Mutational analysis of a minibinder against a DUF3224 domain-containing protein

The binder covered a largely nonpolar surface of a DUF3224 domain-containing protein from Eubacteriales, formed by several loops and their adjoining strands. Hydrophobic side chains lay there among accessible backbone groups and a glutamate.

Target sequence: MDGTFHVTLGTPIGPQRGTITFVDNNGSLSGTIRAMGETNDFTGSSNGNTFRISGVLNAGFLRIRYTAQGTVSGNTLRGTATTSAGVFQMSGTKTG

Starting sequence of the 63-residue minibinder: MSKEEKAEIIEEIIKELEKILKELKEALKNAGNNSEIKRKLKKAIFSTSLLIAALKNEKKKLQ

Here is the predicted structure of the unmutated complex.
């Protein structure tokens, strides 16, 4: 599941863009999310085309914990992010 | 403190945050060409909106 994806997250104030970079080591995922001028690490796991990751995102003055899960099929990423502020839909395409 | 009293306090906080969010959006509208100020305002708007959503979810748990 190694790769970088340009992603969009559906939020109450509209779509928010960012990038996710996965590093897959035999099902052990790590990587970064870059959004809003911030870079945030995550950890997780993969199983076939599925992923489940968790981390803390700096959203300005708010630090918010999330768990995200979904699938990568070809160049397409789809999933959801679950937070205390709600469940948000996520989609993306591979850029490299 | 009762569930009703907690929910009322949360609702008051939400109302103040919604007022703050409105003011932030107006400030962004008036920021002109200053990209650094715009970036900071966009971050504050996003944070405030997420905090409002989280508080609404917390209030729902009390009802």
């Amino acid at each position: 599941m190694d790769g970088t994806f340009h992603v969009t997250l559906g939020t109450p104030i509209g779509p928010q863009r960012g990038t996710i970079t996965f590093v897959d080591n035999n099902g052990s995922l790590s990587g970064t999310i870059r959004a809003m001028g911030e870079t945030n690490d995550f950890t997780g796991s993969s199983n076939g085309n599925t992923f489940r990751i968790s981390g803390v995102l700096n959203a300005g003055f708010l630090r918010i914990r999330y768990t995200a899960q979904g699938t990568v099929s070809g160049n397409t990423l789809r999933g959801t992010a679950t937070t205390s502020a709600g469940v948000f839909q996520m989609s993306g395409t591979k850029t490299g | 403190m009762s569930k009703e009293e907690k929910a009322e306090i949360i609702e008051e906080i939400i109302k103040e945050l919604e007022k703050i969010l409105k003011e932030l959006k107006e400030a962004l509208k008036n920021a002109g060409n200053n990209s650094e100020i715009k970036r900071k305002l966009k971050k504050a708007i996003f944070s405030t909106s997420l905090l409002i959503a989280a508080l609404k979810n917390e209030k729902k748990k009390l009802q």

All structures and binding outcomes described here were computational predictions, and none was measured.

The starting binder engaged the target through its second helix. Its Lys43 formed a salt bridge with target Glu38, and its Phe46 rested against target Thr11, Ile13, Gln16, Met36 and Ala59. Binder Ser47 hydrogen bonded to the target backbone from Ala59 to Phe61, while binder Leu50 met target Leu62, Ala85 and Phe88. Further along, binder Ala53, Ala54 and Asn57 covered the target loop containing Ser84 and Ala85. All mutations were in the binder, and each mutant was compared with the baseline, the best design up to that point.

1. When S49P and A53L were made, predicted binding fell sharply. No reliable complex could be modelled. Binder Ser49 had grazed target Ile13, and binder Ala53 had rested on target Ala85. Proline may have distorted the helix, or leucine may have been too large for its site. The starting design remained the baseline.

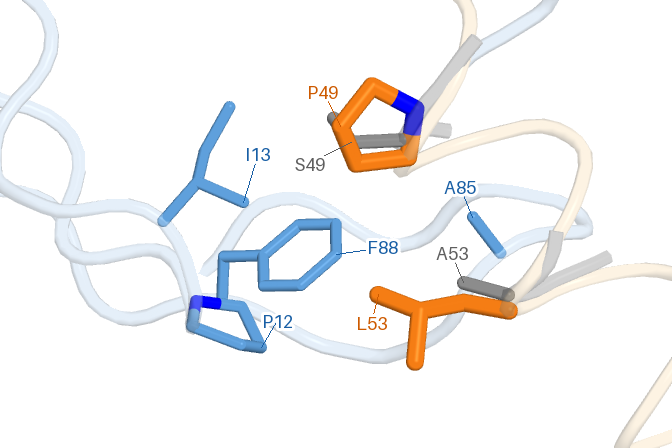
A53L and S49P are shown with old side chains in gray, new ones in orange, and target Pro12, Ile13, Ala85 and Phe88 in blue. Each close-up shows one of several predicted models, with close polar atoms joined by dashes; the text goes by what most predictions agree on, which may be fewer bonds.

2. Once F46G and S47D were introduced, the predicted interaction was severely undermined, and the binder could not be placed with confidence. Glycine removed a ring with broad target contacts, while aspartate put a charge where serine had bonded to the target backbone. Either could have been responsible, and neither was kept.

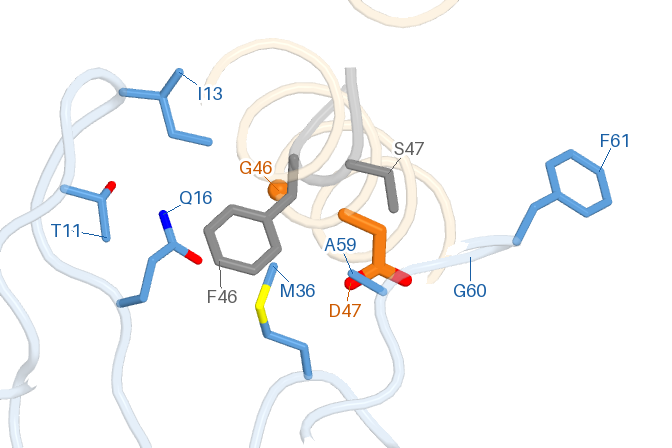
F46G and S47D are shown near target Ile13, Met36, Ala59 and Phe61.

3. As a result of F46L and T48A, predicted affinity was gained. Binder Leu46 reached the same target residues as phenylalanine, suggesting that an aromatic ring was unnecessary. Binder Ala48 settled against target Phe61, which threonine had only brushed, and binder Ile45 gained contact with target Ile13. The smaller side chains may together have let the helix sit closer. This mutant became the baseline.

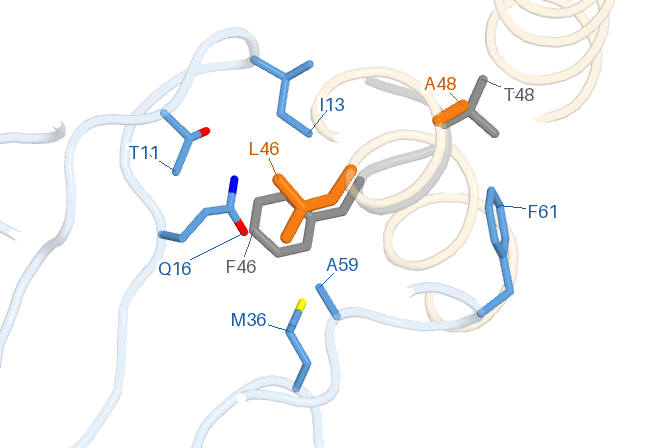
F46L and T48A are shown with target Thr11, Ile13, Met36 and Phe61.

4. When A44N, L51A and N57R were made, predicted binding dropped steeply. Binder Asn44 only skimmed target Gly60 and Phe61, and binder Ala51 gave up most of leucine's contact with target Leu62. Binder Arg57 kept the backbone hydrogen bond to target Ser84 and added contact with target Ala85 and Gly86. These modest changes did not readily explain so large a loss, and the mutant was discarded.

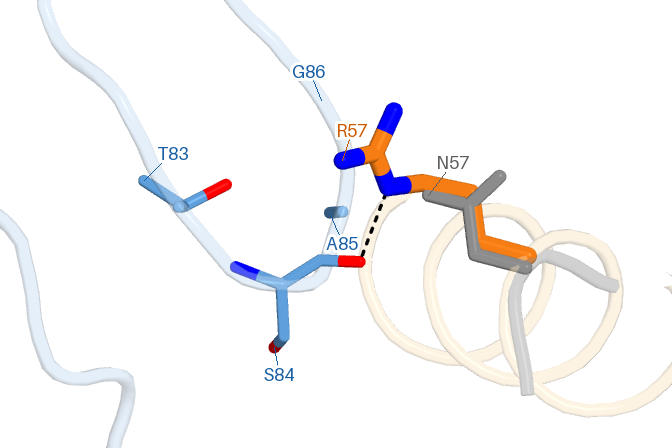
N57R is shown beside target Thr83, Ser84, Ala85 and Gly86.

5. Once A48V, L50Y and A53D were introduced, the computed interaction was greatly weakened, leaving no dependable model. Binder Leu50 had fitted among target Pro12, Leu62, Ala85 and Phe88, where tyrosine may have been too bulky. Valine and aspartate also replaced alanines lying against nonpolar target residues. The baseline stood.

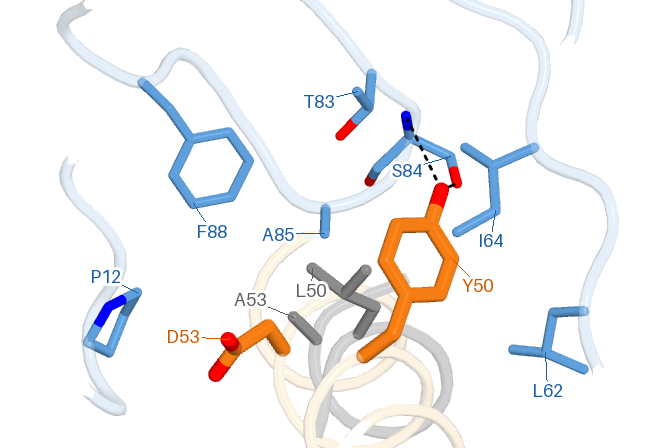
L50Y and A53D are shown with target Pro12, Leu62, Ala85 and Phe88.

6. As a result of L46A and S47N, much of the predicted affinity was lost, and the binding geometry became uncertain. Alanine probably could not fill leucine's space between target Ile13 and Met36, and asparagine may have crowded the target loop to which serine had bonded. Neither was retained.

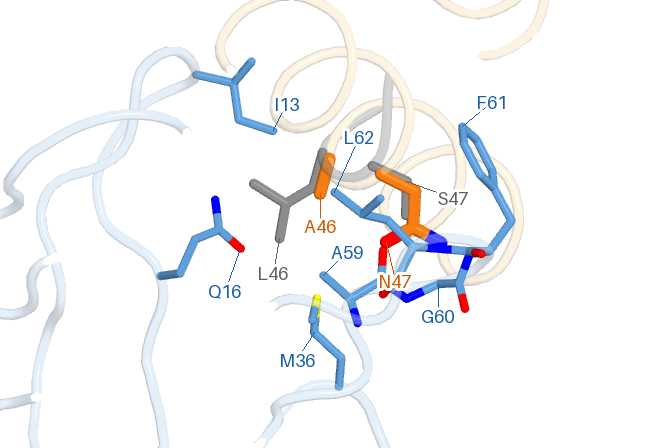
S47N and L46A, overlaid on the baseline's pose, are shown near target Ile13, Met36, Ala59 and Phe61.

7. When S47D, L50V and A54T were made, predicted binding went far down, and no credible complex emerged. Aspartate at binder position 47 again accompanied a loss, perhaps because burying a charge near backbone carbonyls is costly. However, valine also shortened a central hydrophobic side chain, and threonine added bulk opposite target Ser84 and Ala85. All were set aside.

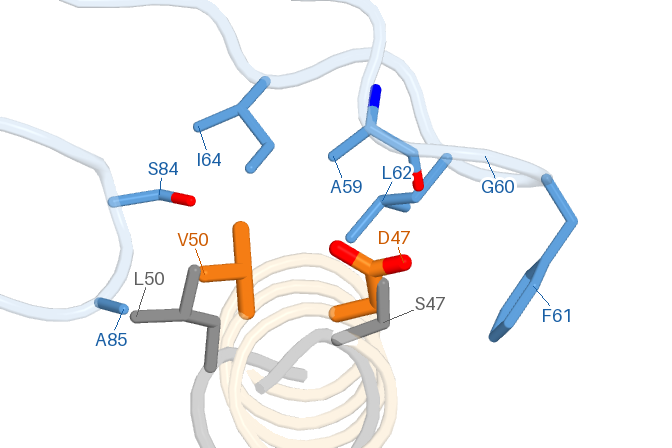
S47D and L50V are shown with target Ala59, Phe61, Leu62 and Ala85.

8. Once S47Q, A48K and L50S were introduced, the modelled interaction was badly undermined, with no trustworthy placement of the binder. Long polar side chains replaced small ones beside target Phe61, and serine removed the leucine that had reached target Leu62 and Phe88. Crowding and lost hydrophobic burial were both plausible causes. The baseline was unchanged.

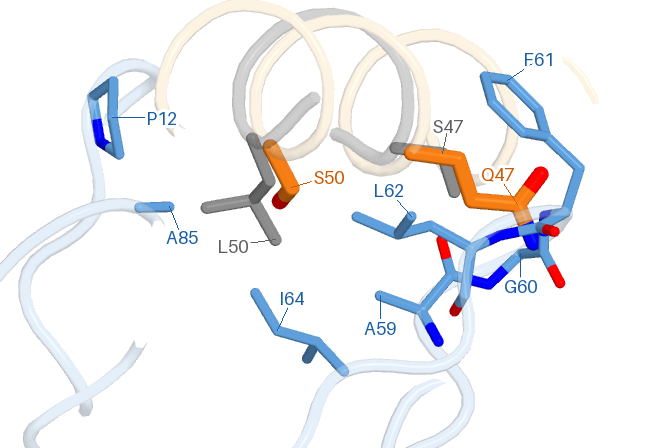
S47Q and L50S, superimposed on the baseline's pose, are shown near target Pro12, Phe61, Leu62 and Ala85.

9. As a result of K29R, A44N and S47G, predicted affinity rose. Binder Gly47 gave up serine's hydrogen bonds, but binder Asn44 now lay against target Gly60 and Phe61 and bonded to the latter's backbone. Binder Leu51 also gained contact with target Phe61, whereas binder Arg29, on the first helix, made no lasting contact. Since Asn44 had scarcely reached this loop in mutant 4, removing the serine side chain may have let it engage. All three mutations entered the baseline.

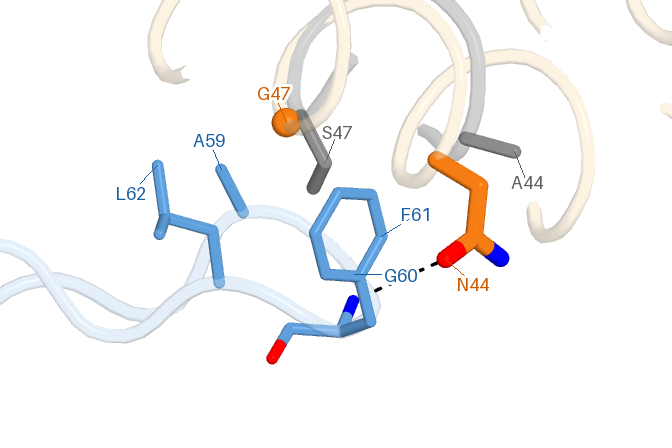
S47G and A44N are shown against target Ala59, Gly60, Phe61 and Leu62.

10. When N44D and L46R were made, predicted binding declined sharply, and the complex could not be modelled reliably. Arginine brought a charge to the mostly nonpolar site around target Ile13 and Met36. Aspartate, lacking asparagine's side-chain donor, may also have broken the bond to target Phe61. Both were dropped.

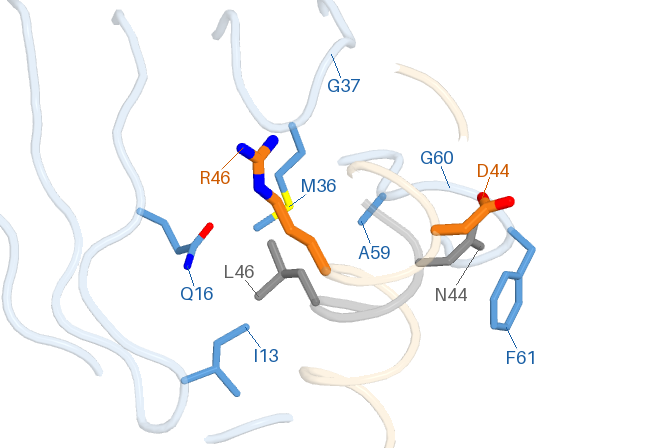
L46R and N44D are shown with target Ile13, Met36, Gly60 and Phe61.

11. Once R39M, S49A and N57R were introduced, the predicted interaction was strengthened. Binder Met39 lay against target Met36, a nonpolar pairing where arginine had made no steady contact, and binder Lys43 gained packing against target Glu38. Binder Arg57 again kept the bond to target Ser84 while extending over target Ala85 and Gly86. Binder Ala49 remained marginal to the interface, though alanine generally favors helices. The contributions could not be separated, and all three were carried forward.

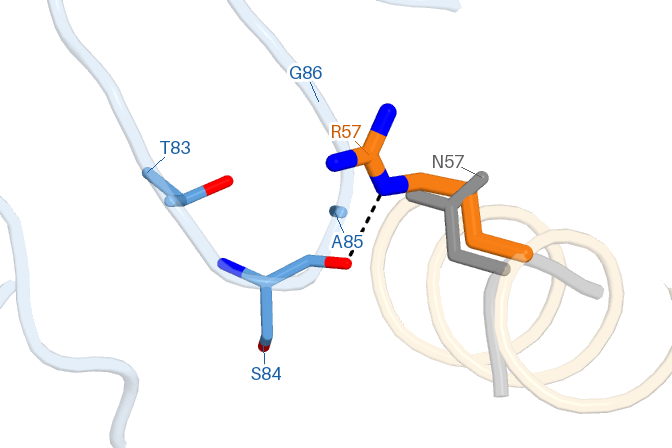
N57R is shown with the target segment from Thr83 to Gly86.

12. As a result of K42F, A48G and A53G, predicted affinity was greatly reduced. Binder Phe42 reached target Ile13, Gln16 and Met36, where lysine had hardly engaged, but the glycines nearly lost the alanines' contacts with target Phe61 and Ala85. Those losses and a more flexible helix may have outweighed the new packing. The mutant was not kept.

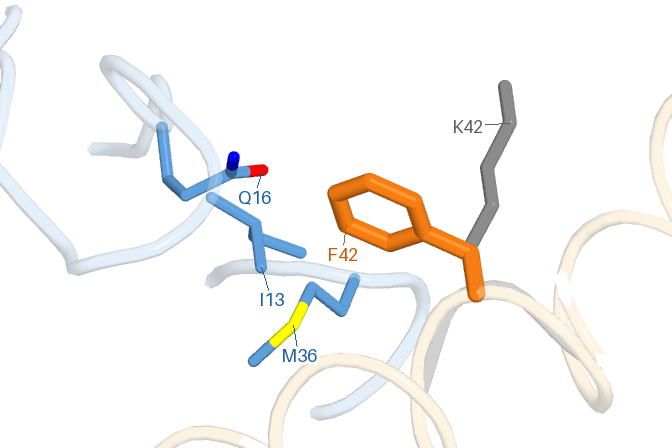
K42F is shown beside target Ile13, Gln16 and Met36.

13. When E11Q, K42R and L51A were made, predicted binding stayed about the same. Binder position 11 had no steady target contact either way, and binder Arg42, like lysine, only brushed target Met36. Binder Ala51 retained little of leucine's packing against target Phe61 and Leu62, which suggested that this packing was dispensable here. The baseline was retained.

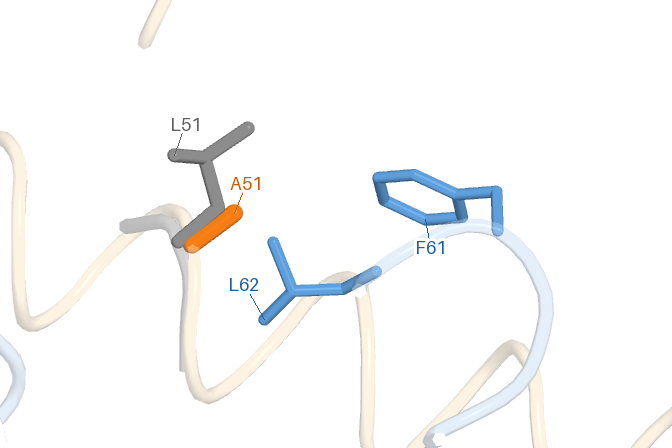
L51A is shown with target Phe61 and Leu62.

14. Once K42E, L51I and A54E were introduced, the computed interaction was much weaker. Binder Glu54 gained a hydrogen bond to target Ser84, binder Ile51 kept leucine's partners, and binder Glu42 made no stable contact. Elsewhere, binder Asn44, Ala48 and Leu50 lost packing against target Gly60, Phe61 and Pro12, respectively, suggesting that the helix had shifted. None was adopted.

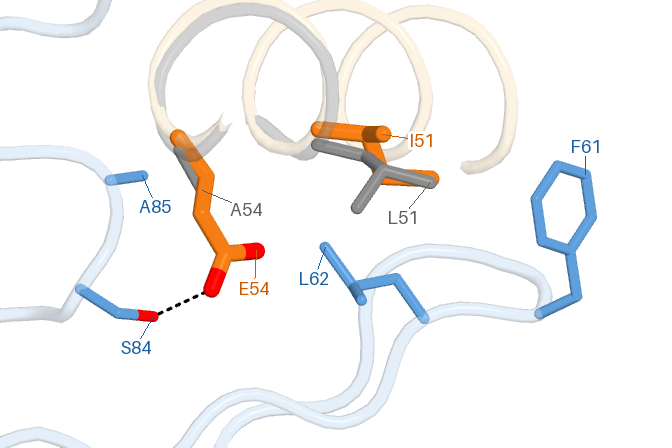
A54E and L51I are shown near target Phe61, Leu62, Ser84 and Ala85.

15. As a result of K42R and L51A, predicted affinity was neither appreciably gained nor lost. Binder Arg42 remained at the edge of target Met36, while binder Ala51 kept contact with target Phe61 but not Leu62. The outcome agreed with mutant 13, and the baseline stood.

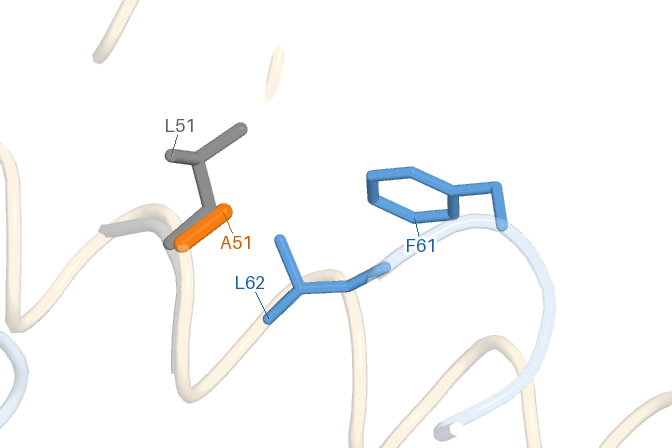
L51A is shown opposite target Phe61 and Leu62.

16. When G47L, A49L and A54I were made, predicted binding fell far below the baseline, and no convincing complex was obtained. Each mutation enlarged a small residue near a target loop, at Phe61, Ile13 and Ala85, respectively. The added bulk probably obstructed close approach despite being hydrophobic, and the mutant was discarded.

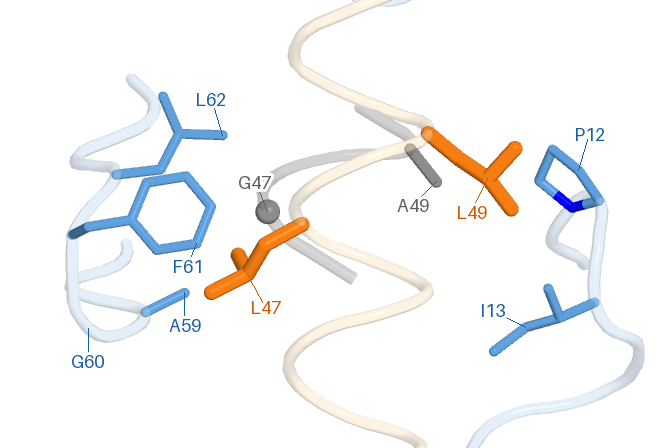
G47L and A49L are shown with target Pro12, Ile13, Ala59 and Phe61.

17. Once I45M, L50M and A53G were introduced, the predicted interaction was strongly undermined. Binder Met45 still met target Ile13, but binder Met50 exchanged target Pro12 and Leu62 for target Leu57 and Ile64. Binder Gly53 scarcely reached target Ala85, and binder Ala54 lost contact with target Ser84. A looser fit along that loop may have contributed. The baseline was unchanged.

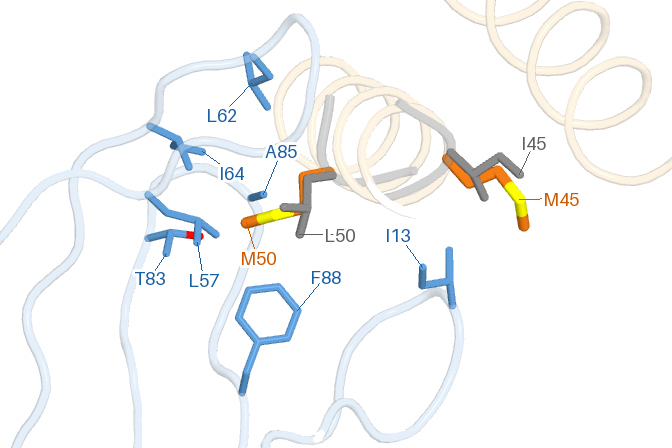
L50M and I45M are shown among target Ile13, Leu57, Leu62, Ile64 and Phe88.

18. As a result of M39L, K43L and G47S, predicted affinity suffered a large loss. Binder Leu39 preserved contact with target Met36, while binder Leu43 packed more widely than lysine but forfeited the salt bridge to target Glu38. Binder Ser47 regained its backbone hydrogen bonds, yet binder Asn44 and Leu51 lost packing against target Gly60 and Phe61, respectively. The missing charge pair or the altered fit could have been responsible, and none of the mutations was kept.

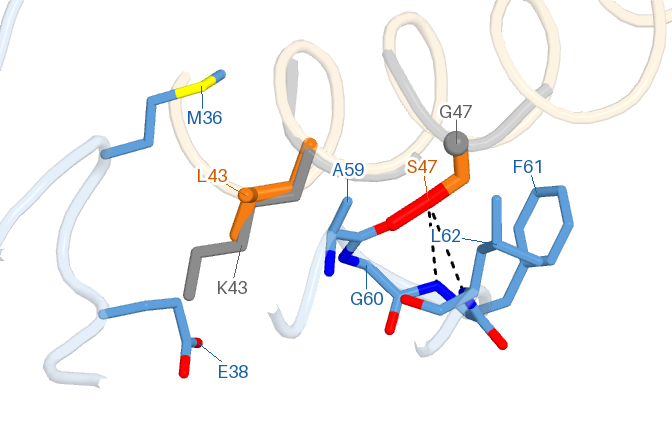
K43L and G47S are shown with target Met36, Glu38, Gly60 and Phe61.

19. When E36K and L51A were made, predicted binding was essentially unchanged, and the baseline was kept. Binder position 36 had no steady target contact with either charge, and binder Ala51 only grazed target Phe61 and Leu62. This repeated tolerance suggested that the loss in mutant 4 had depended on its combination of mutations or its earlier background.

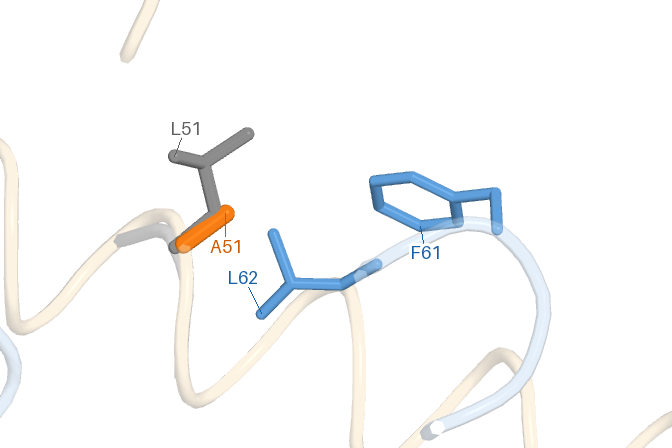
L51A is shown next to target Phe61 and Leu62.

Mutant 11 was the best design overall, with a confidently modelled interface and far better predicted binding than the starting design. It carried K29R, R39M, A44N, F46L, S47G, T48A, S49A and N57R.

Final sequence: MSKEEKAEIIEEIIKELEKILKELKEALRNAGNNSEIKMKLKKNILGAALLIAALKREKKKLQ

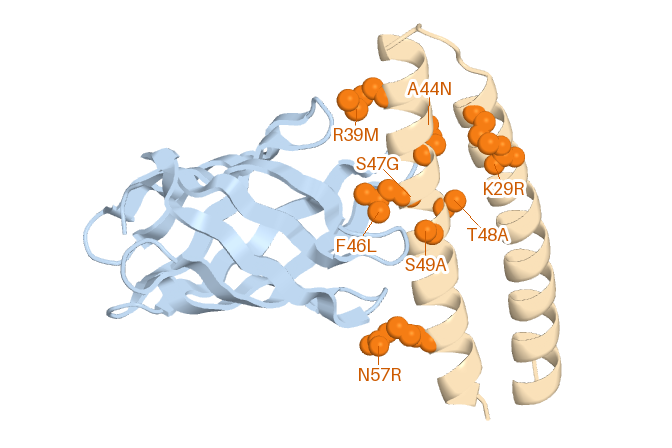
The whole final complex is shown with the target in pale blue, the binder in pale orange, and side chains that differ from the start as orange spheres.

Taken together, the predictions favored a closely seated helix with two central leucines: binder Leu46 against target Thr11, Ile13, Met36 and Ala59, and binder Leu50 among target Pro12, Leu62, Ala85 and Phe88. Nonpolar binder Met39 and Ile45 extended this surface over target Met36 and Ile13. Small residues were favored close to the target loops, with glycine at binder position 47 and alanine at 48, 49, 53 and 54. The preferred polar contacts joined binder Lys43 to target Glu38, and binder Asn44 and Arg57 to the backbone of target Phe61 and Ser84, respectively. Binder position 51 accepted leucine or alanine in the final background.

The predictions disfavored mutants with bulky or charged residues at the small positions, departures from leucine at binder position 50, a tiny or charged residue at 46, or loss of the lysine at 43. Proline within the contact helix and glycine at binder positions 48 or 53 also accompanied large predicted losses. Because every mutant combined several mutations, these preferences for individual positions remained inferences.